A binder for this site on the DUF551 domain-containing protein from Enterobacterales faces a mixed chemical problem. Exposed aromatic and aliphatic side chains lie alongside a proline-rich loop, and acidic residues border both. The binder has to cover the nonpolar surface while accommodating charges that prefer to stay in water. All structures and binding effects described here are computed predictions, and none has been measured.

Target sequence: MSEWIKCSEKYPGPQEWVLVYAKWANQQVICWDNISEKWTDFDEQTYHKEMFSHWQPLPPPPEDSCTN

Starting binder, an 89-residue helical minibinder: PSEEERYAEVILRIVRKYLSEEEAEEFEKLMREFLSLEKDGGAPFLKAFAVELHLNVEGAESPEEAREIAKEMLKKIRRKVRKLKKELS

Predicted starting complex, target first:
Amino acid sequence: MSEWIKCSEKYPGPQEWVLVYAKWANQQVICWDNISEKWTDFDEQTYHKEMFSHWQPLPPPPEDSCTN
Amino acid sequence: PSEEERYAEVILRIVRKYLSEEEAEEFEKLMREFLSLEKDGGAPFLKAFAVELHLNVEGAESPEEAREIAKEMLKKIRRKVRKLKKELS
Repeated sequence: MSEWIKCSEKYPGPQEWVLVYAKWANQQVICWDNISEKWTDFDEQTYHKEMFSHWQPLPPPPEDSCTN
Repeated sequence: PSEEERYAEVILRIVRKYLSEEEAEEFEKLMREFLSLEKDGGAPFLKAFAVELHLNVEGAESPEEAREIAKEMLKKIRRKVRKLKKELS
């Protein structure tokens, strides 16, 4: 059972990459910039803090026992 | 291998399934350039990159959709590397 954390309760840690959710936006991976209070994507595009309403920590990347 | 190299390997394994040989070679070259240029903080970026790629590919409804996802990720790493080179030149 995965739980989404409401941004109204708390935001992610500093410079933390997380999964975000908003009803009108698809789930995506984005970074929380606590200094500017904005979200930053892989292209360093910024989004207003209210762009996403929920977040959760990243799951680990898939493991492949053949490559370890 | 370093944490960054492990994440890079995961990313490359996924994209090789869907990209052409030429696109995969470009991706690999760009990934090597990224690892060379981004000395600090590369591991969190690559972890996030690998997670997004994996989740989107897993959600794809067809191999064609997965290929488009991989091509978008190629564009993103290309832009990131270009930015890093510009900042150092």

Binder helix 3 lies across target W17, L19, V29 and F42 and reaches the proline loop, which helix 1 also touches. Helix 4 faces target D43 and E44. Each variant is compared with the parent, the best design up to that point. Swaps always refer to binder residues.

Q: What does F49L do in helix 3?

A: It scores far below the parent and is dropped. Binder F49 rests against target F42, whereas the leucine variant cannot be placed on the target with confidence. Leucine is hydrophobic but smaller and not flat, so the ring-to-ring contact probably matters.

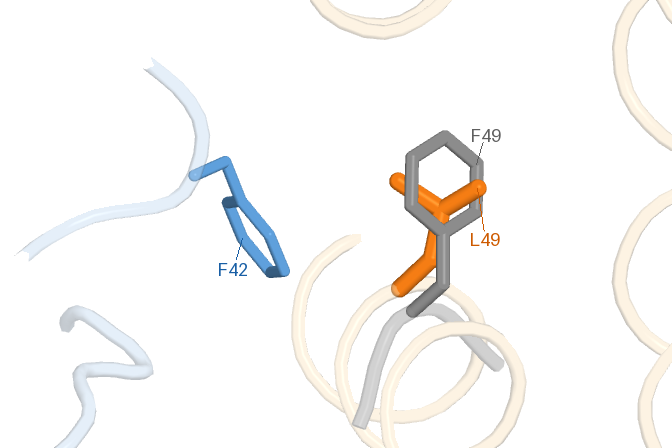
F49L beside target F42, with the old side chain gray, the new one orange and target residues blue. The close-ups each come from a single predicted structure, whose polar contacts are dashed; some don't hold up in repeat predictions, and the text doesn't count them.

Q: How does I14M/K76D, in helices 1 and 4, fare?

A: The pair is predicted to be very damaging and is discarded. Binder I14 only grazes target P62, and K76 only grazes target F42 and D43. The variant has no reliable binding arrangement. Aspartate may repel D43, or methionine may disturb the binder's own packing.

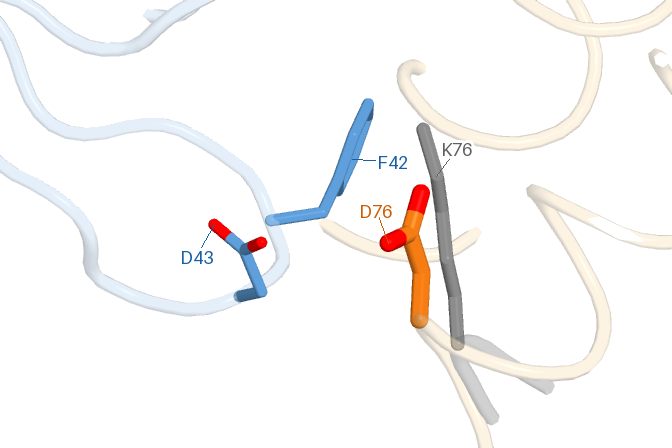
K76D with target F42 and D43.

Q: What comes of R13H/E52Q, in helices 1 and 3?

A: It is predicted to be tolerated, scoring level with the parent, which stays. Binder Q52 retains glutamate's contacts with target V29 and F42, adds a hydrogen bond to the Q27 backbone and touches Q28. Position 13 gives up target T67 and just brushes C66. Elsewhere, binder V51 gains V29 and K76 pairs with D43, but K47 and V51 lose P61. Gains and losses may cancel.

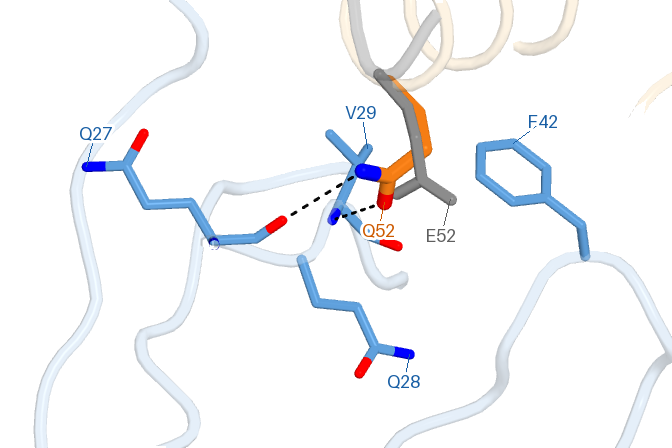
E52Q with target Q27, Q28, V29 and F42.

Q: Where does E9H/R13K/K47F, in helices 1 and 3, leave the design?

A: It scores far below the parent and is set aside. Binder E9 has no lasting target contact, R13 lies against T67 and K47 against P61. The variant's placement is too uncertain to give new contacts. Phenylalanine adds bulk and removes a positive charge beside the proline loop, but any of the swaps could be responsible.

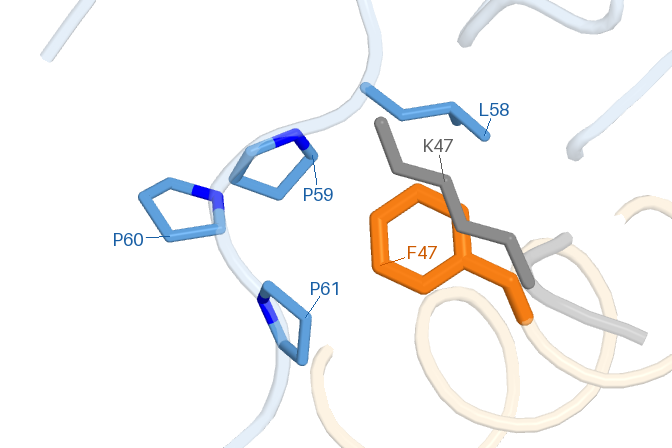
K47F with target L58, P59, P60 and P61.

Q: What is the effect of E52D/K83R, in helices 3 and 4?

A: The pair is predicted to be advantageous and becomes the parent. Binder K83 had a salt bridge to target E44 and a hydrogen bond to the D43 backbone. R83 lies against both acids, forms salt bridges with both and bonds to the F42 backbone, as its broad guanidinium group allows. The shorter D52 still touches V29 and F42 but loses the bond to V29's backbone. Arginine offers the more visible explanation, though neither swap is isolated.

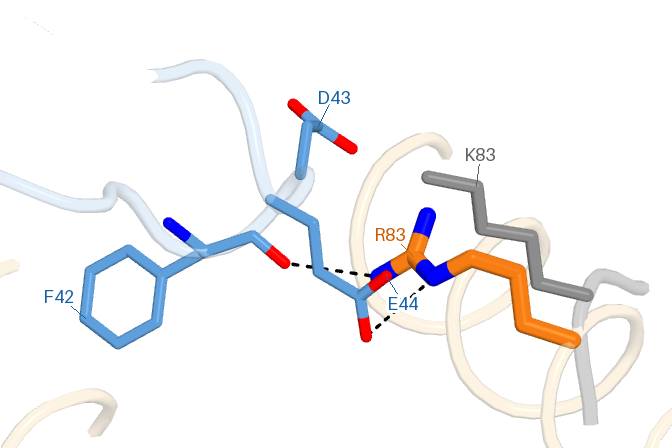
K83R with target F42, D43 and E44.

Q: Does H54F in helix 3 make a difference?

A: It scores about the same and is not adopted. Either ring sits against target P62, consistent with proline's liking for aromatic faces. Binder V10 loses its own contact with P62, which may offset any benefit from the more hydrophobic ring.

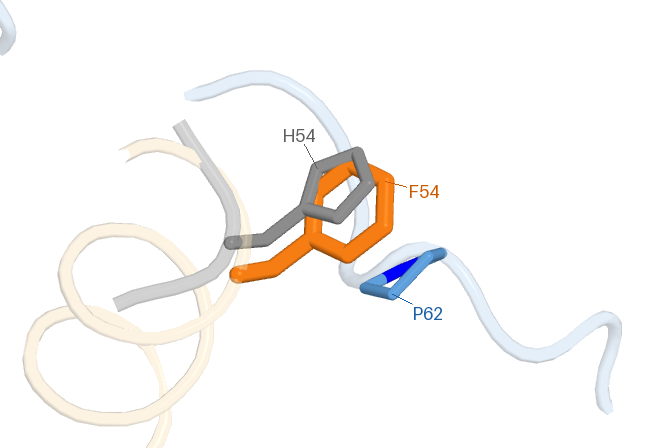
H54F with target P62.

Q: What happens with R6N/F45L/R83Y, in helices 1, 3 and 4?

A: Heavy damage is predicted, and the parent stands. The swaps remove binder R6's salt bridge to target E63, the F45 ring against W17 and F42, and the R83 charge at D43 and E44. No dependable complex emerges, and the loss cannot be assigned to one position.

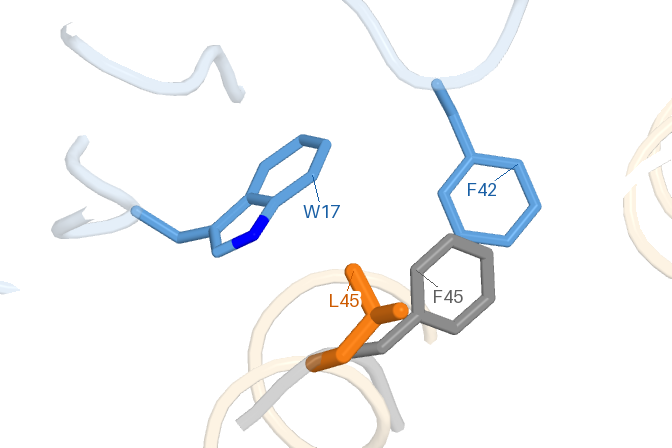
F45L with target W17 and F42.

Q: How does K47R in helix 3 compare?

A: It scores above the parent and is carried forward. In this parent, binder K47 touches target L58 and P61, while arginine touches only P61, so the contacts do not explain the gain. Its flat, charged end may suit a proline loop that runs into acidic residues.

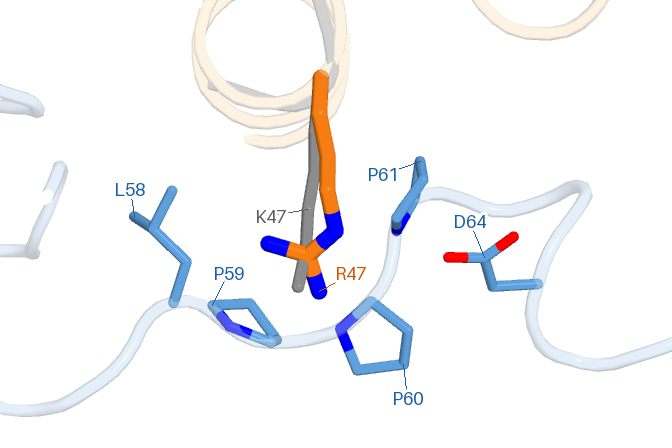
K47R with target L58, P59, P60, P61 and D64.

Q: What follows from R13H/D52E, in helices 1 and 3?

A: The variant scores below the parent and is not kept. Binder R13, by now paired with target E63, gives way to a histidine with no stable contact. E52 restores the hydrogen bond to the V29 backbone and binder R6 picks up E63, yet these evidently do not compensate. R13H appeared earlier without a net loss, but R13 then had no salt bridge to lose. Either swap may contribute.

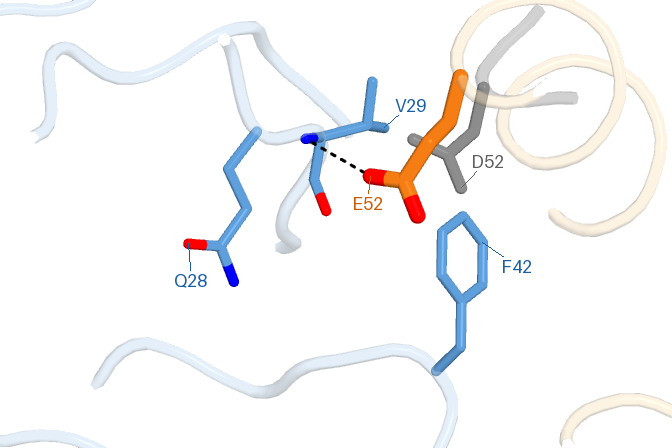
D52E with target Q28, V29 and F42.

Q: What does H54F do now that the parent carries R47?

A: It is predicted to be tolerated, with no clear gain, so histidine stays. Both side chains again lie against target P62, suggesting that either ring can serve there.

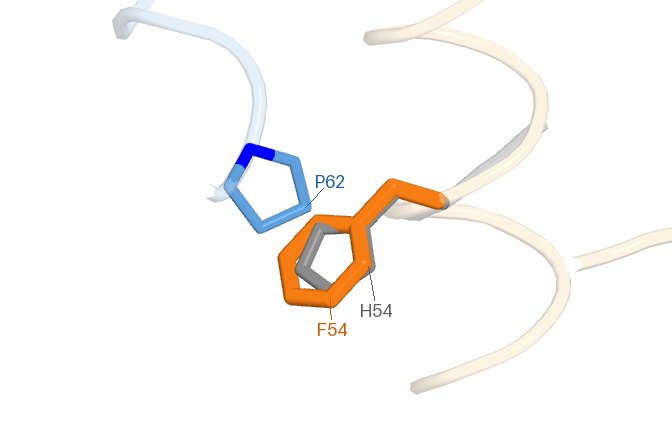
H54F with target P62.

Q: How does the design respond to R47E/H54Q in helix 3?

A: It scores far below the parent, and both swaps are dropped. Binder R47 and H54 cover target P61 and P62, but the variant yields no trustworthy placement. Reversing a charge near the acidic E63 and D64 and removing a ring from proline are both plausible causes.

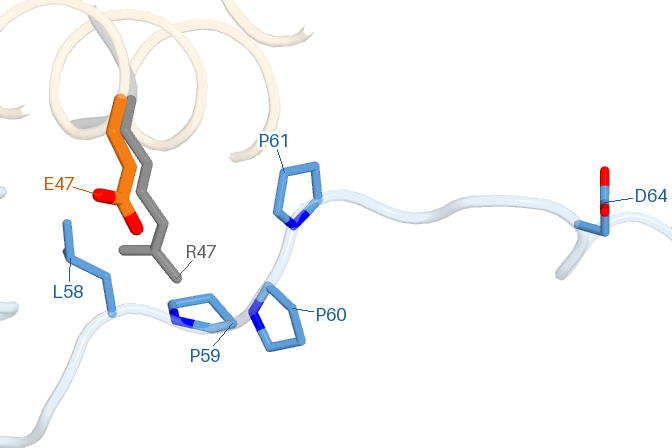
R47E with target L58, P59, P60, P61 and D64.

Q: What about L35I/F45W/H54F, in helices 2 and 3?

A: This combination is predicted to be advantageous, and all three swaps enter the parent. Binder position 35 makes no consistent target contact either way, and F54 keeps P62. W45 meets target W17 and F42 as phenylalanine did, but with a larger ring system. Binder R6 also gains a salt bridge to E63. Since H54F alone was neutral, broader coverage by tryptophan is a reasonable but unproven explanation.

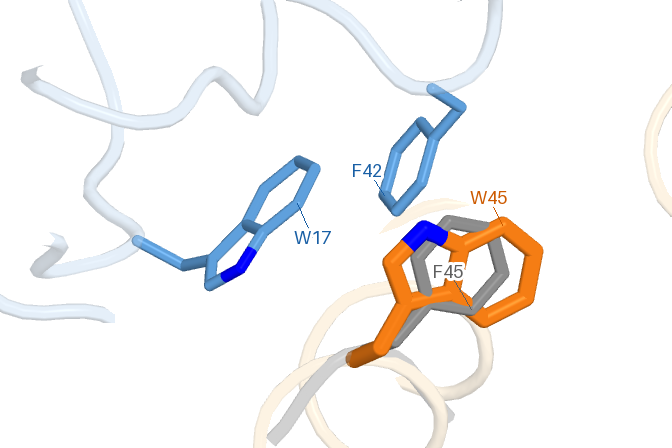
F45W with target W17 and F42.

Q: What does K80A change in helix 4?

A: The score barely moves, and the parent keeps its lysine. Alanine loses the salt bridge to target E44. That pairing seems dispensable, perhaps because binder R83 also engages E44.

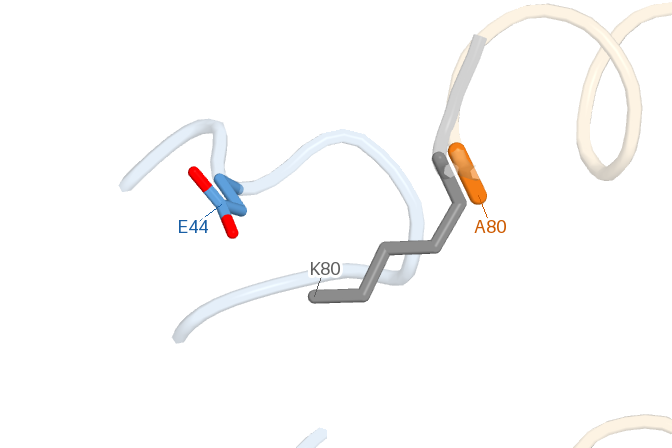
K80A with target E44.

Q: How does R13E/W45F, in helices 1 and 3, turn out?

A: It is predicted to be damaging and is left behind. Binder R13 now pairs with target D64, whereas glutamate finds no regular partner. F45 still touches W17 and F42 with a smaller ring. The result fits a preference for positive charge at 13, tryptophan at 45, or both.

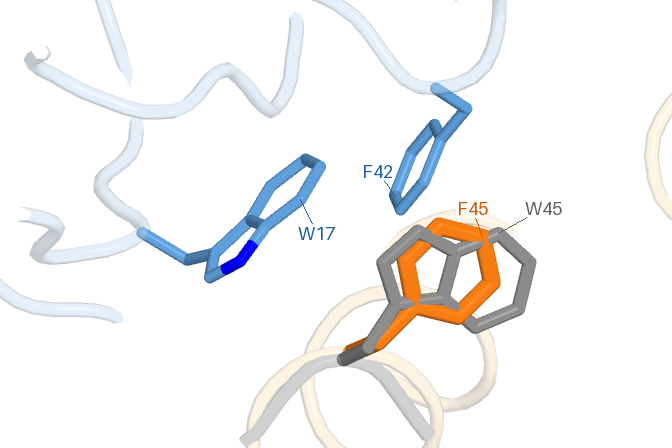
W45F with target W17 and F42.

Q: What is the outcome of F49W in helix 3?

A: Tryptophan scores below the parent, so phenylalanine remains. The new ring still contacts target F42, but binder R83 loses its bond to the F42 backbone and its hold on D43, which K76 takes up. The extra bulk may displace this neighboring polar network. Together with F49L, this suggests a space sized for phenylalanine.

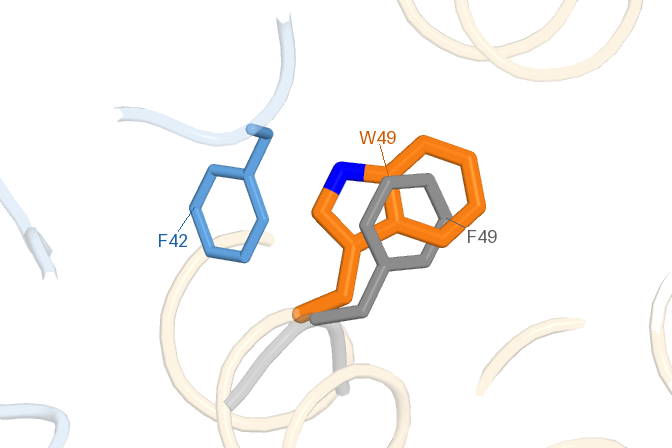
F49W with target F42.

Q: What results from R13K/A48V/A50R, in helices 1 and 3?

A: The prediction is severely damaging, and nothing is retained. In the parent, binder R13 pairs with target D64, A48 nestles against W17 and F42, and A50 skims P61. The variant has no convincing docked position. Larger side chains at the alanines might hold helix 3 off the target, though the swaps cannot be separated.

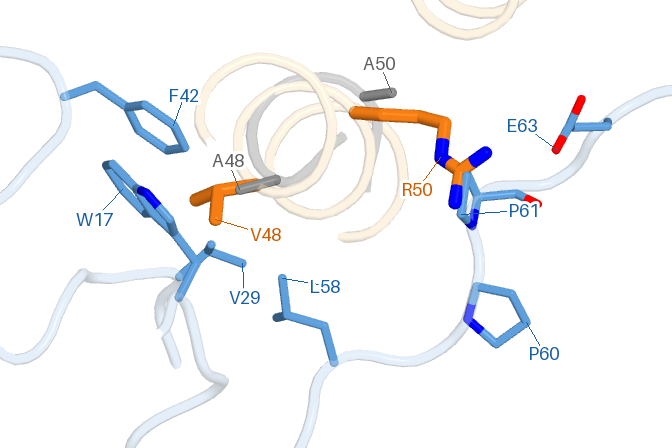
A48V and A50R, with the variant overlaid on the earlier design's pose, near target W17, V29, F42, L58, P60, P61 and E63.

Q: How does D52V/F54S/R83K, in helices 3 and 4, score?

A: It scores far below the parent and is discarded. Binder V52 still touches target V29 and F42, and S54 still touches P62, though with much less surface than a ring. K83 holds E44 but loses D43 and the F42 backbone. Binder K76 and R79 make new contacts with D43, apparently too little to offset the combined changes.

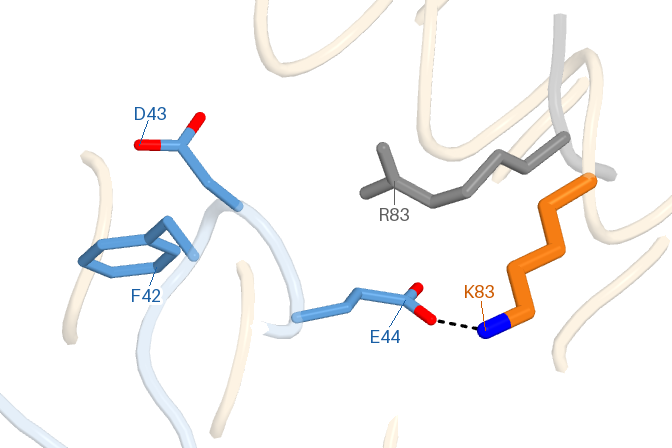
R83K with target F42, D43 and E44.

Q: What does R83E do in helix 4?

A: It is predicted to be damaging, so arginine stays. Glutamate loses the contacts with target F42, D43 and E44, as expected for an acid facing acids. Binder K76 pairs with D43 instead, without making up the loss. This lone swap supports a role for positive charge at 83.

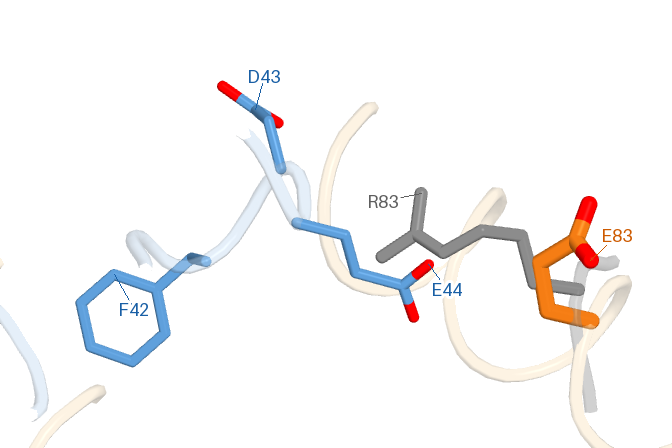
R83E with target F42, D43 and E44.

The best design overall carries L35I/F45W/K47R/E52D/H54F/K83R. It scores far above the starting binder, and its interface is predicted with confidence.

Final sequence: PSEEERYAEVILRIVRKYLSEEEAEEFEKLMREFISLEKDGGAPWLRAFAVDLFLNVEGAESPEEAREIAKEMLKKIRRKVRRLKKELS

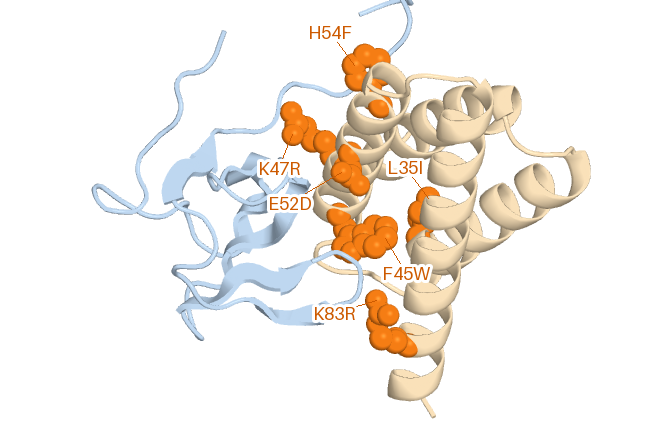
The whole final complex, with the target pale blue, the binder pale orange and side chains that differ from the start as orange spheres.

The predictions favor a binder that covers target W17 and F42 with an aromatic cluster: phenylalanine at binder 49, probably tryptophan at 45, and a small alanine at 48. Along the target's proline loop they favor arginine at 47 and a ring at 54, supported by binder Y7, V10 and V51, which were never varied. Aspartate at 52 accompanies the best designs, and its neighbors' packing appears able to do without a hydrogen bond to target V29.

At the acidic borders, the predictions favor arginine at binder 83, spanning target D43 and E44. Binder R6 and R13 pair with target E63 and D64, though their separate value is untested, and K80 appears optional. The changes to avoid are leucine or tryptophan at 49 and an acid at 83. With less certainty, because they came in combinations, the predictions also disfavor acids at 13, 47 or 76, extra bulk at 48 or 50, and loss of the ring at 45 or 54.